Researcher: The target is Cas2, a CRISPR-associated endoribonuclease from Betaproteobacteria, possibly just one domain of it, and the binder is an 82-residue minibinder.

Target sequence: MRLWVIAYDIANDRRRRALVKLLAQCMERVQESVFEGWLNPMEIREVIRQTKEIIESAEDKVRAYPLALRNEKRCKTLGGQKPARHPQDYWIVG

Starting binder: MELSERELIELANILMTAARKLKKRASPEEFEETIRRIAEILREEAEENGFGEEVLEKVLEDIHRNFGPDFVEELRRFLESR

Structure prediction before any mutation:
């Protein structure tokens, strides 16, 4: 499980709303154009794939920053509901 | 993505906010890894945009102002190392 921060600059309102809807399914919006969330490798791979289908690479920019790895044993001991996520090490789109 | 000097500072604040939130629940090792990755990201973006060490110092000054000396000390250490 890895913490991801995704920041974007989307030129078109329709594409921007589609990307927001995608990211909000598995991440928390922390600023107008920034999402944050814990994702496993399968989840981040799918997010990247769908992001590429939504954006127009000539006009839009998306950057995804992999941050910390999480030790799931501590999360389960505390009894909180925290989904397991393990993203790729790094990725840049734009 | 081309970043202005101001946008690099904003990126640093976004990433450090995530690190501050993480600190409350992460092990010291997870927190240290997070700060190291933030330093790598900022250095890489600075290089891609042609910014020198003076711009990175402006970033550190802003982080010091917004997050305090403990966070900036950790970030500075990784920015100055490898």
């Amino acid at each position: 499980m890895r913490l991801w921060v995704i920041a974007y600059d989307i030129a078109n309102d329709r594409r921007r709303r589609a990307l927001v809807k995608l990211l909000a399914q598995c991440m928390e919006r922390v600023q107008e154009s920034v999402f944050e969330g814990w994702l496993n490798p399968m989840e981040i791979r799918e997010v990247i794939r769908q992001t590429k289908e939504i954006i127009e690479s000539a006009e839009d920019k998306v950057r995804a920053y992999p941050l910390a790895l999480r030790n799931e044993k501590r999360c389960k001991t505390l009894g909180g509901q925290k989904p397991a996520r393990h993203p790729q090490d790094y990725w840049i789109v734009g | 993505m081309e970043l202005s000097e101001r946008e690099l500072i904003e990126l640093a604040n976004i990433l450090m906010t995530a690190a501050r939130k993480l600190k409350k629940r992460a092990s010291p090792e997870e927190f240290e890894e997070t700060i190291r990755r933030i330093a790598e990201i900022l250095r890489e973006e600075a290089e891609e945009n042609g910014f020198g060490e003076e711009v990175l110092e402006k970033v550190l000054e802003d982080i010091h102002r917004n997050f305090g000396p403990d966070f900036v000390e950790e970030l500075r250490r990784f920015l100055e190392s490898r």

Where does the binder sit?

Modeller: Its first two helices lie across a site made mostly of strands. Target L3, V5, V34, W38, Y65 and L67 offer hydrophobic surface, among charged residues such as R2, E28, E36, R63 and R70. All the structures and binding effects here are computed, not measured, so they may be mistaken.

Researcher: Take A18→V with K21→R, both in helix 1. Binder A18 only grazes target L3, V5, E36 and L67, while K21 forms a salt bridge with target E36. How does this mutant fare?

Modeller: It comes out far ahead in the prediction and becomes the best design so far, keeping both mutations. V18 rests against target V5 and E36, and R21 bridges to E28 as well as E36 while lying along V30. Binder L22 also reaches target L3, and binder E33 meets A68 and the L69 backbone. Valine probably fills spare room while arginine's broad charged tip spans the acids, but their shares cannot be separated.

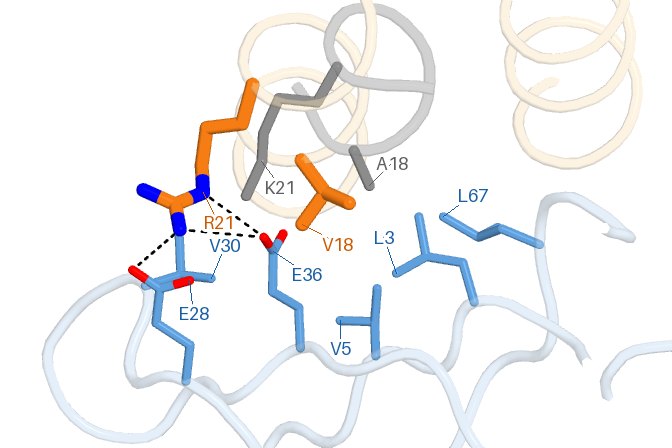
A18→V and K21→R near target V5, E28, V30 and E36, with old side chains gray, new ones orange and target residues blue. The close-ups each come from a single predicted structure, whose polar contacts are dashed; only those that persist from model to model count as bonds in the text.

Researcher: What about T34→I in helix 2, where the threonine sits against target L67?

Modeller: The modelled interface deteriorates sharply. I34 meets target A68 instead, and binder L22 and E33 lose their contacts with W38 and A68. The larger side chain may shift how the helices settle, so T34 stays.

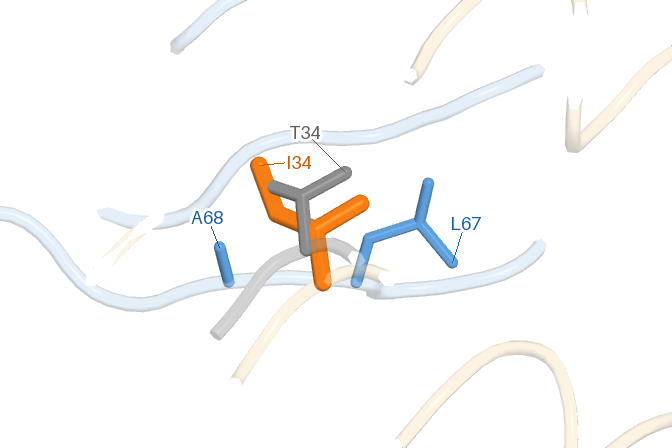
T34→I beside target L67 and A68.

Researcher: Further along helix 2, binder E45 now only brushes target Y65. What does E45→K do?

Modeller: The charge reversal is predicted to be tolerated, with no gain, and is not kept. Lysine just skims target Y90 and I92, suggesting that little depends on this position.

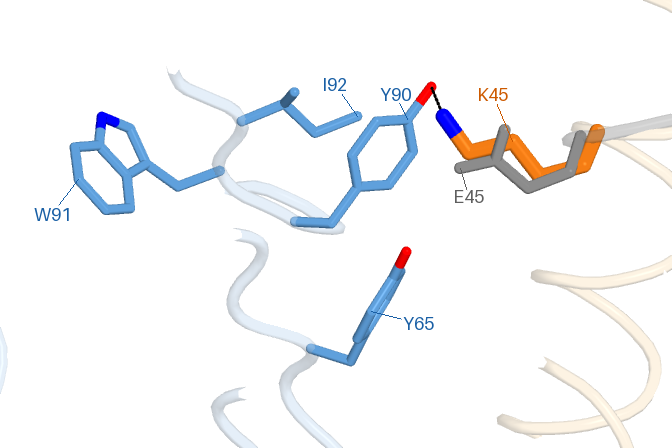
E45→K near target Y65, Y90 and I92.

Researcher: Its neighbour E44 has no stable contact with the target. And E44→A?

Modeller: The prediction is essentially unchanged, and E44 remains. Alanine makes no lasting contact either, so the mutation seems to cost and add little.

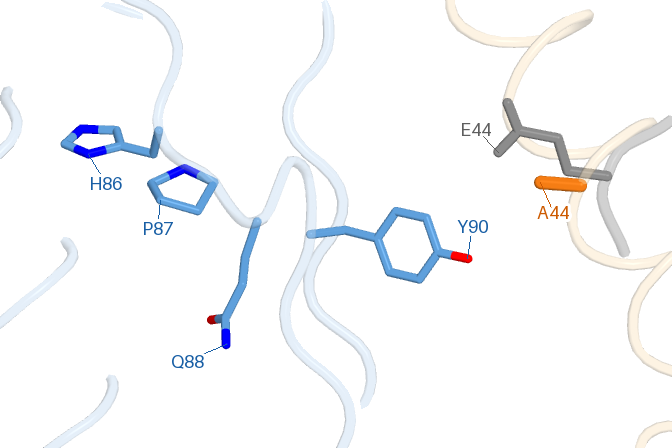
E44→A with target H86, P87, Q88 and Y90.

Researcher: Consider T17→Q with R37→E. Binder T17, in helix 1, lightly touches target V30 and Q31. R37, in helix 2, lies on target L67 and hydrogen-bonds to the P66 backbone, close to the like charge of R2.

Modeller: This mutant falls far behind in the prediction and is dropped. Q17 does hydrogen-bond to target Q31, and E37 forms a salt bridge with R2. However, the P66 bond goes, as do binder E33's contacts with A68 and L69. The new polar pairs may not repay the disturbance, though either mutation could be responsible.

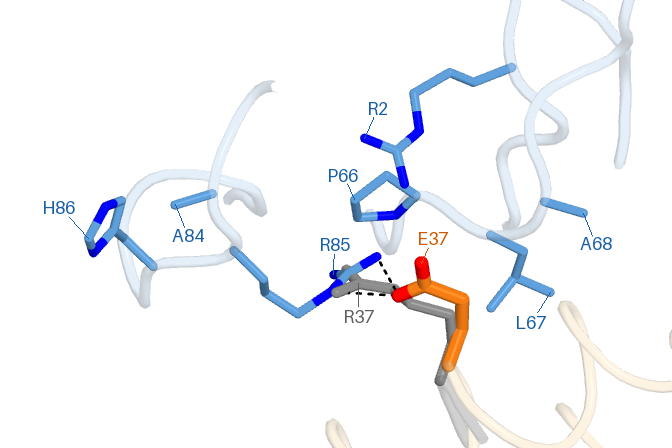
R37→E near target R2, P66 and L67.

Researcher: How about L15→V with E44→P? Binder L15, in helix 1, nestles against target V5 and Y65, and E44 has no regular partner.

Modeller: The pair is predicted to be severely damaging and is discarded. The binder has no reliable placement, so new contacts cannot be described. Valine could leave a hydrophobic gap, and proline, which lacks a backbone NH, could disrupt helix 2.

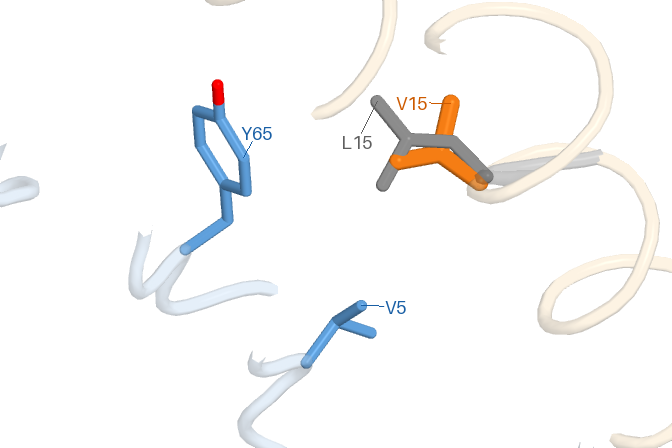
L15→V beside target V5 and Y65.

Researcher: Now M1→L with L11→I. Binder M1, in the opening loop, leans on target R63 and W91, and L11, in helix 1, on Y65.

Modeller: They come out about level in the prediction and are not carried forward. L1 touches target R63 and I92, I11 keeps Y65 and adds R63, and binder E7 gains a salt bridge with K61. These similar-sized hydrophobic residues probably do much the same job as before.

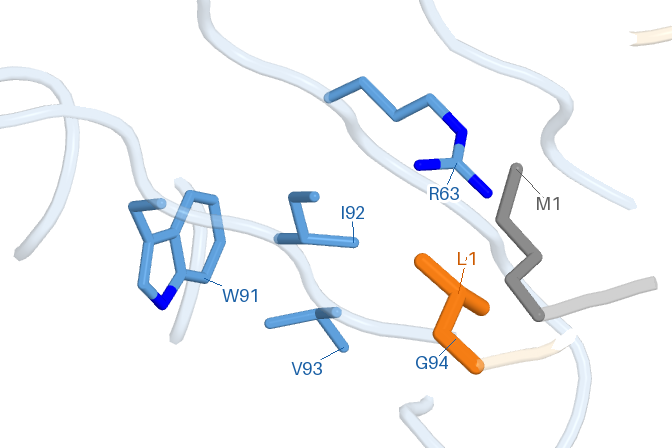
M1→L near target R63, W91 and I92.

Researcher: What happens with I14→F and R37→Q? Binder I14, in helix 1, contacts target V34, and R37 has its L67 contact and P66 hydrogen bond.

Modeller: Together they are expected to hurt badly, and both are left out. The model cannot settle on a trustworthy pose. Phenylalanine might be too bulky beside target V34, but with no contacts to inspect and R37 also changed, that is a guess.

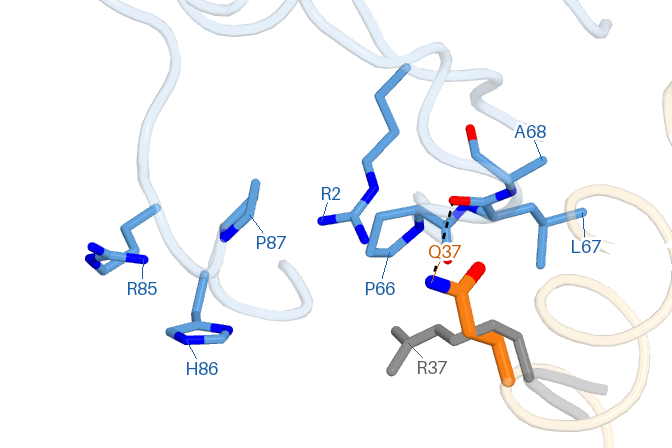
R37→Q near target R2, P66 and L67.

Researcher: And T17→F with E30→D? Binder T17 skims target V30 and Q31, while binder E30, in helix 2, forms a salt bridge with R70.

Modeller: The modelled interface deteriorates greatly, so neither is kept. F17 lies against target V30 and Q31, but the shorter D30 loses the salt bridge, and binder E33 loses A68 and L69. The ring may displace the binder, or aspartate may leave a charge poorly paired.

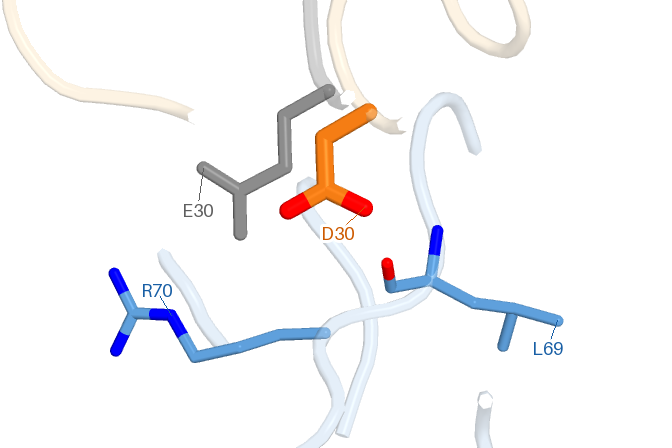
E30→D beside target L69 and R70.

Researcher: Binder I41, in helix 2, rests on target Y65. What does I41→T change?

Modeller: Very little in the prediction, and I41 stays. Threonine still contacts Y65, and binder E45 picks up a salt bridge with R63. A smaller branched side chain apparently covers the tyrosine well enough.

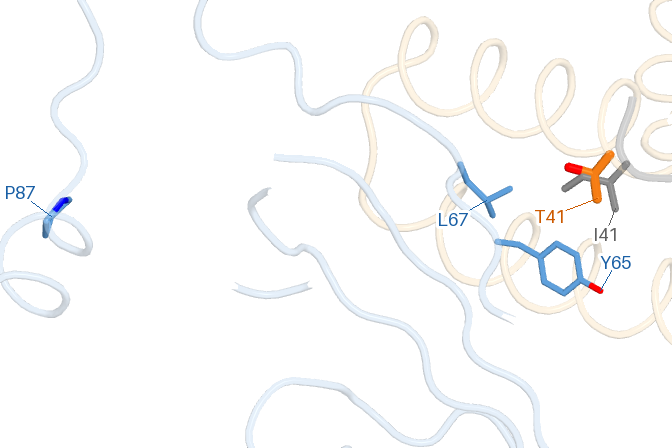
I41→T near target Y65 and L67.

Researcher: Take E33→D with R37→S, both in helix 2. Binder E33 contacts target A68 and hydrogen-bonds to the L69 backbone, and R37 meets P66 and L67, near R2.

Modeller: This mutant is predicted to be tolerated, without displacing the best design so far. Both backbone hydrogen bonds vanish, but S37 still touches target L67, the repulsion from R2 is gone, and binder V18 gains target L3 and L67. These effects may cancel. The bonds appear dispensable, so their loss alone is a weak explanation for the earlier setbacks.

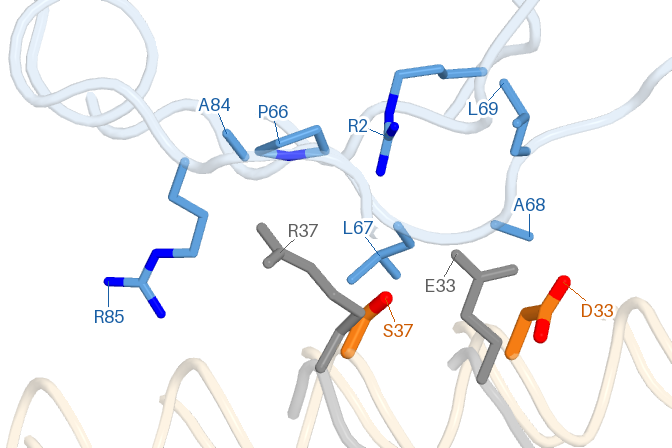
E33→D and R37→S near target R2, P66, L67, A68 and L69.

Researcher: What of R37→W with E44→S? Binder R37 starts with those same P66 and L67 contacts, and E44 with no firm ones.

Modeller: It comes out behind in the prediction and is set aside. W37 lies against target R2 instead of L67, binder E33 loses A68 and L69, and S44 just brushes Q88 and Y90. Since alanine is tolerated at 44, the bulky tryptophan is the likelier cause.

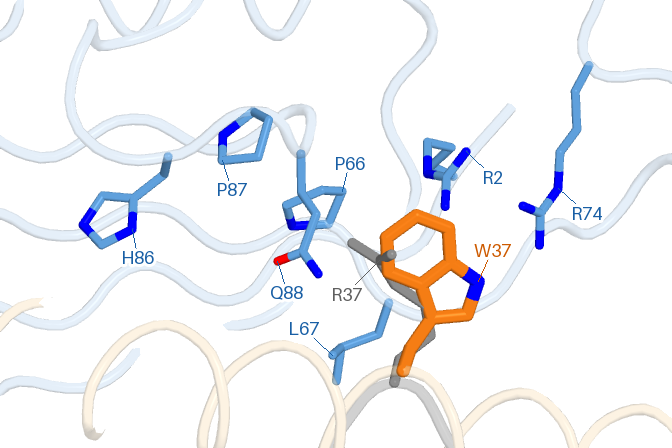
R37→W near target R2, P66 and L67.

Researcher: At the binder's N-terminus, M1 lies against target R63 and W91. How does M1→S fare?

Modeller: It is predicted to be advantageous, and this mutant becomes the best design so far. Serine makes only glancing contact with target R63 and I92, so the contacts don't explain the gain. With leucine neutral here, a small polar residue may simply suit the loose chain end.

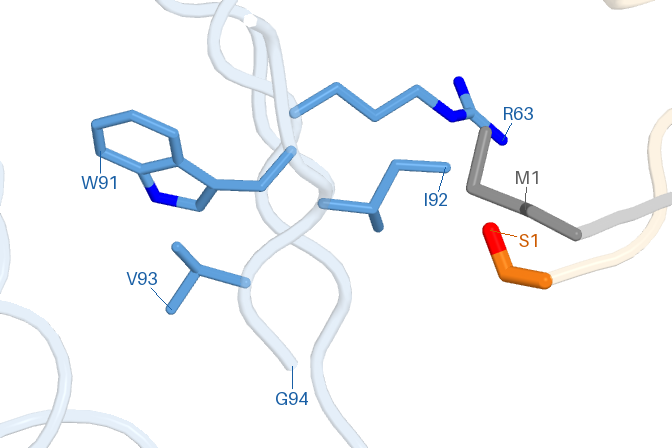
M1→S near target R63, W91 and I92.

Researcher: Next is R21→M with E44→S. Binder R21 bridges to target E28 and E36 and lies along V30. In the current model, E44 touches and hydrogen-bonds to target Y90.

Modeller: A large deterioration is predicted, and both mutations are dropped. M21 keeps only target V30, S44 loses Y90, and binder L15 slips off Y65. Removing the positive charge that pairs with the acids is probably the main cost, though S44 may contribute.

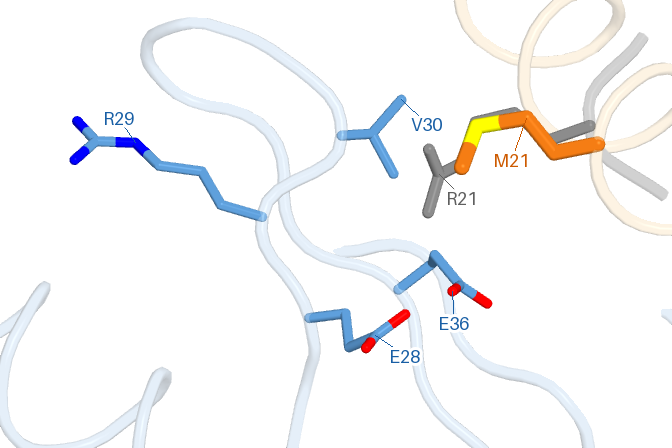
R21→M near target E28, V30 and E36.

Researcher: How about S1→V with L22→I? Binder S1 grazes target R63 and I92, and L22, in helix 1, sits against target L3 and W38.

Modeller: The pair is expected to hurt and is not adopted. V1 makes only faint contacts, while I22 keeps target L3 but loses W38. Branching nearer the backbone may shorten its reach, and valine may also undo serine's benefit.

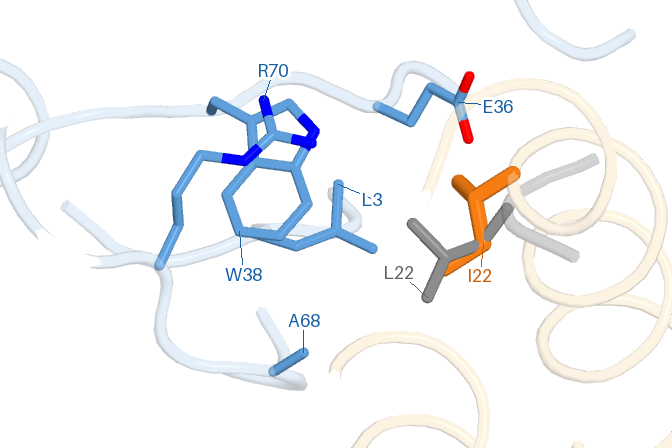
L22→I near target L3 and W38.

Researcher: And R21→Y with L22→V? Binder R21 pairs with target E28 and E36, and L22 touches target L3 and W38.

Modeller: This mutant trails far behind in the prediction, so R21 and L22 stay. Y21 lies on target V30 and E36 but cannot form salt bridges, and V22 hardly reaches target L3. Lost charge pairing and lost hydrophobic cover probably both matter.

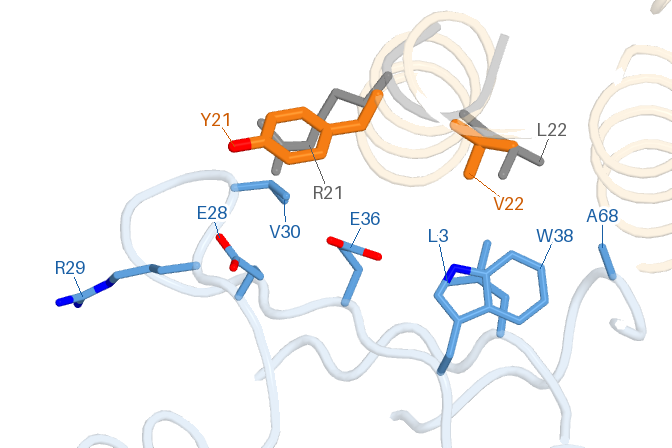
R21→Y and L22→V near target L3, E28, V30, E36 and W38.

Researcher: Consider R21→K with E40→D. Binder R21 has its salt bridges and its contact with target V30, while E40, in helix 2, has no consistent partner.

Modeller: The modelled interface deteriorates, and neither mutation is retained. K21 still bridges to target E28 and E36 but loses V30, and D40 stays clear of the target. Arginine's shape may count as well as its charge, although aspartate could also weaken the helix.

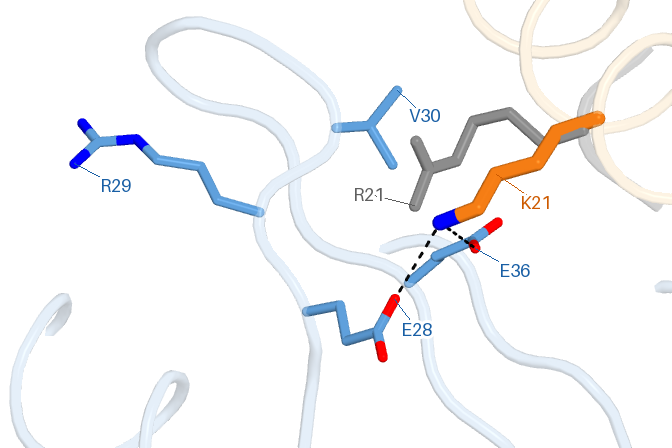
R21→K near target E28, V30 and E36.

Researcher: What does T34→I do now that the binder carries S1? The threonine still rests on target L67.

Modeller: It is again predicted to be damaging, though less heavily, and is left out. I34 once more moves to target A68, while binder L15 loses Y65 and binder E30 loses R70. The repeat supports the idea that isoleucine fits poorly here.

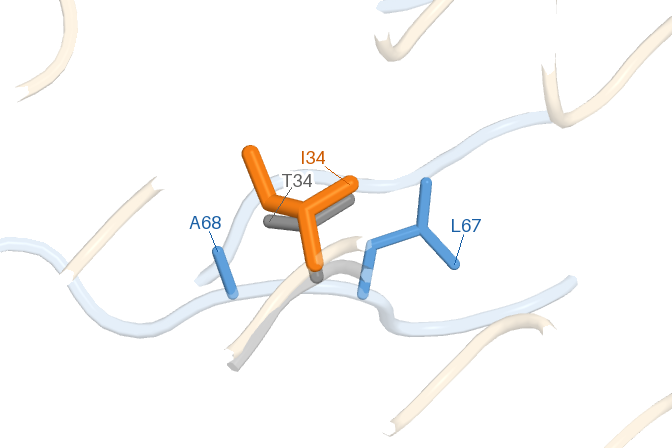
T34→I with target L67 and A68.

Researcher: Then K24→G with E30→V. Binder K24, in the loop after helix 1, has no lasting target contact, and E30 forms its salt bridge with target R70.

Modeller: This mutant comes out ahead in the prediction, and both mutations are kept. G24 makes no stable contact either, while binder V30 gives up R70 and settles against target W38. Covering that ring may be worth more than the salt bridge, a trade aspartate does not offer. Glycine could also ease the turn, so neither gets sole credit.

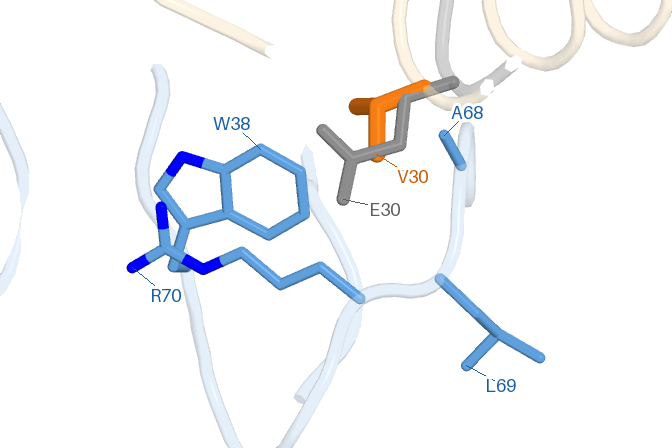
E30→V near target W38 and R70.

Researcher: Which design is best overall?

Modeller: That last mutant, which carries M1→S, A18→V, K21→R, K24→G and E30→V. It is far ahead of the start in the prediction, with a confidently modelled interface.

Final binder: SELSERELIELANILMTVARRLKGRASPEVFEETIRRIAEILREEAEENGFGEEVLEKVLEDIHRNFGPDFVEELRRFLESR

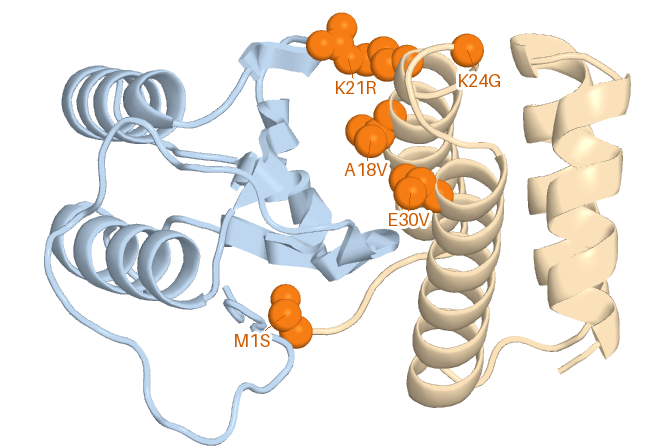
The final complex, with the target pale blue, the binder pale orange and side chains that differ from the start as orange spheres.

Researcher: So what does this target want from a binder?

Modeller: The predictions favor closely fitting hydrophobic side chains across the strands, with arginine at binder position 21 pairing with target E28 and E36. In helix 1, binder L11, I14, L15 and V18 cover target Y65, V34 and V5, and L22 reaches target L3. In helix 2, binder V30 meets target W38, a compact T34 meets L67, and isoleucine or threonine at 41 meets Y65. A small polar residue is favored at the N-terminus, and glycine at 24 accompanies a gain. Binder position 45 tolerates a charge reversal, 44 accepts alanine, and 33 and 37 can be shortened together.

The clearest things to avoid are isoleucine at 34 and losing the arginine at 21. The predictions also disfavor shorter or differently branched residues at 15 and 22, large rings at 14, 17 and 37, and proline in helix 2, although those warnings all come from paired mutations.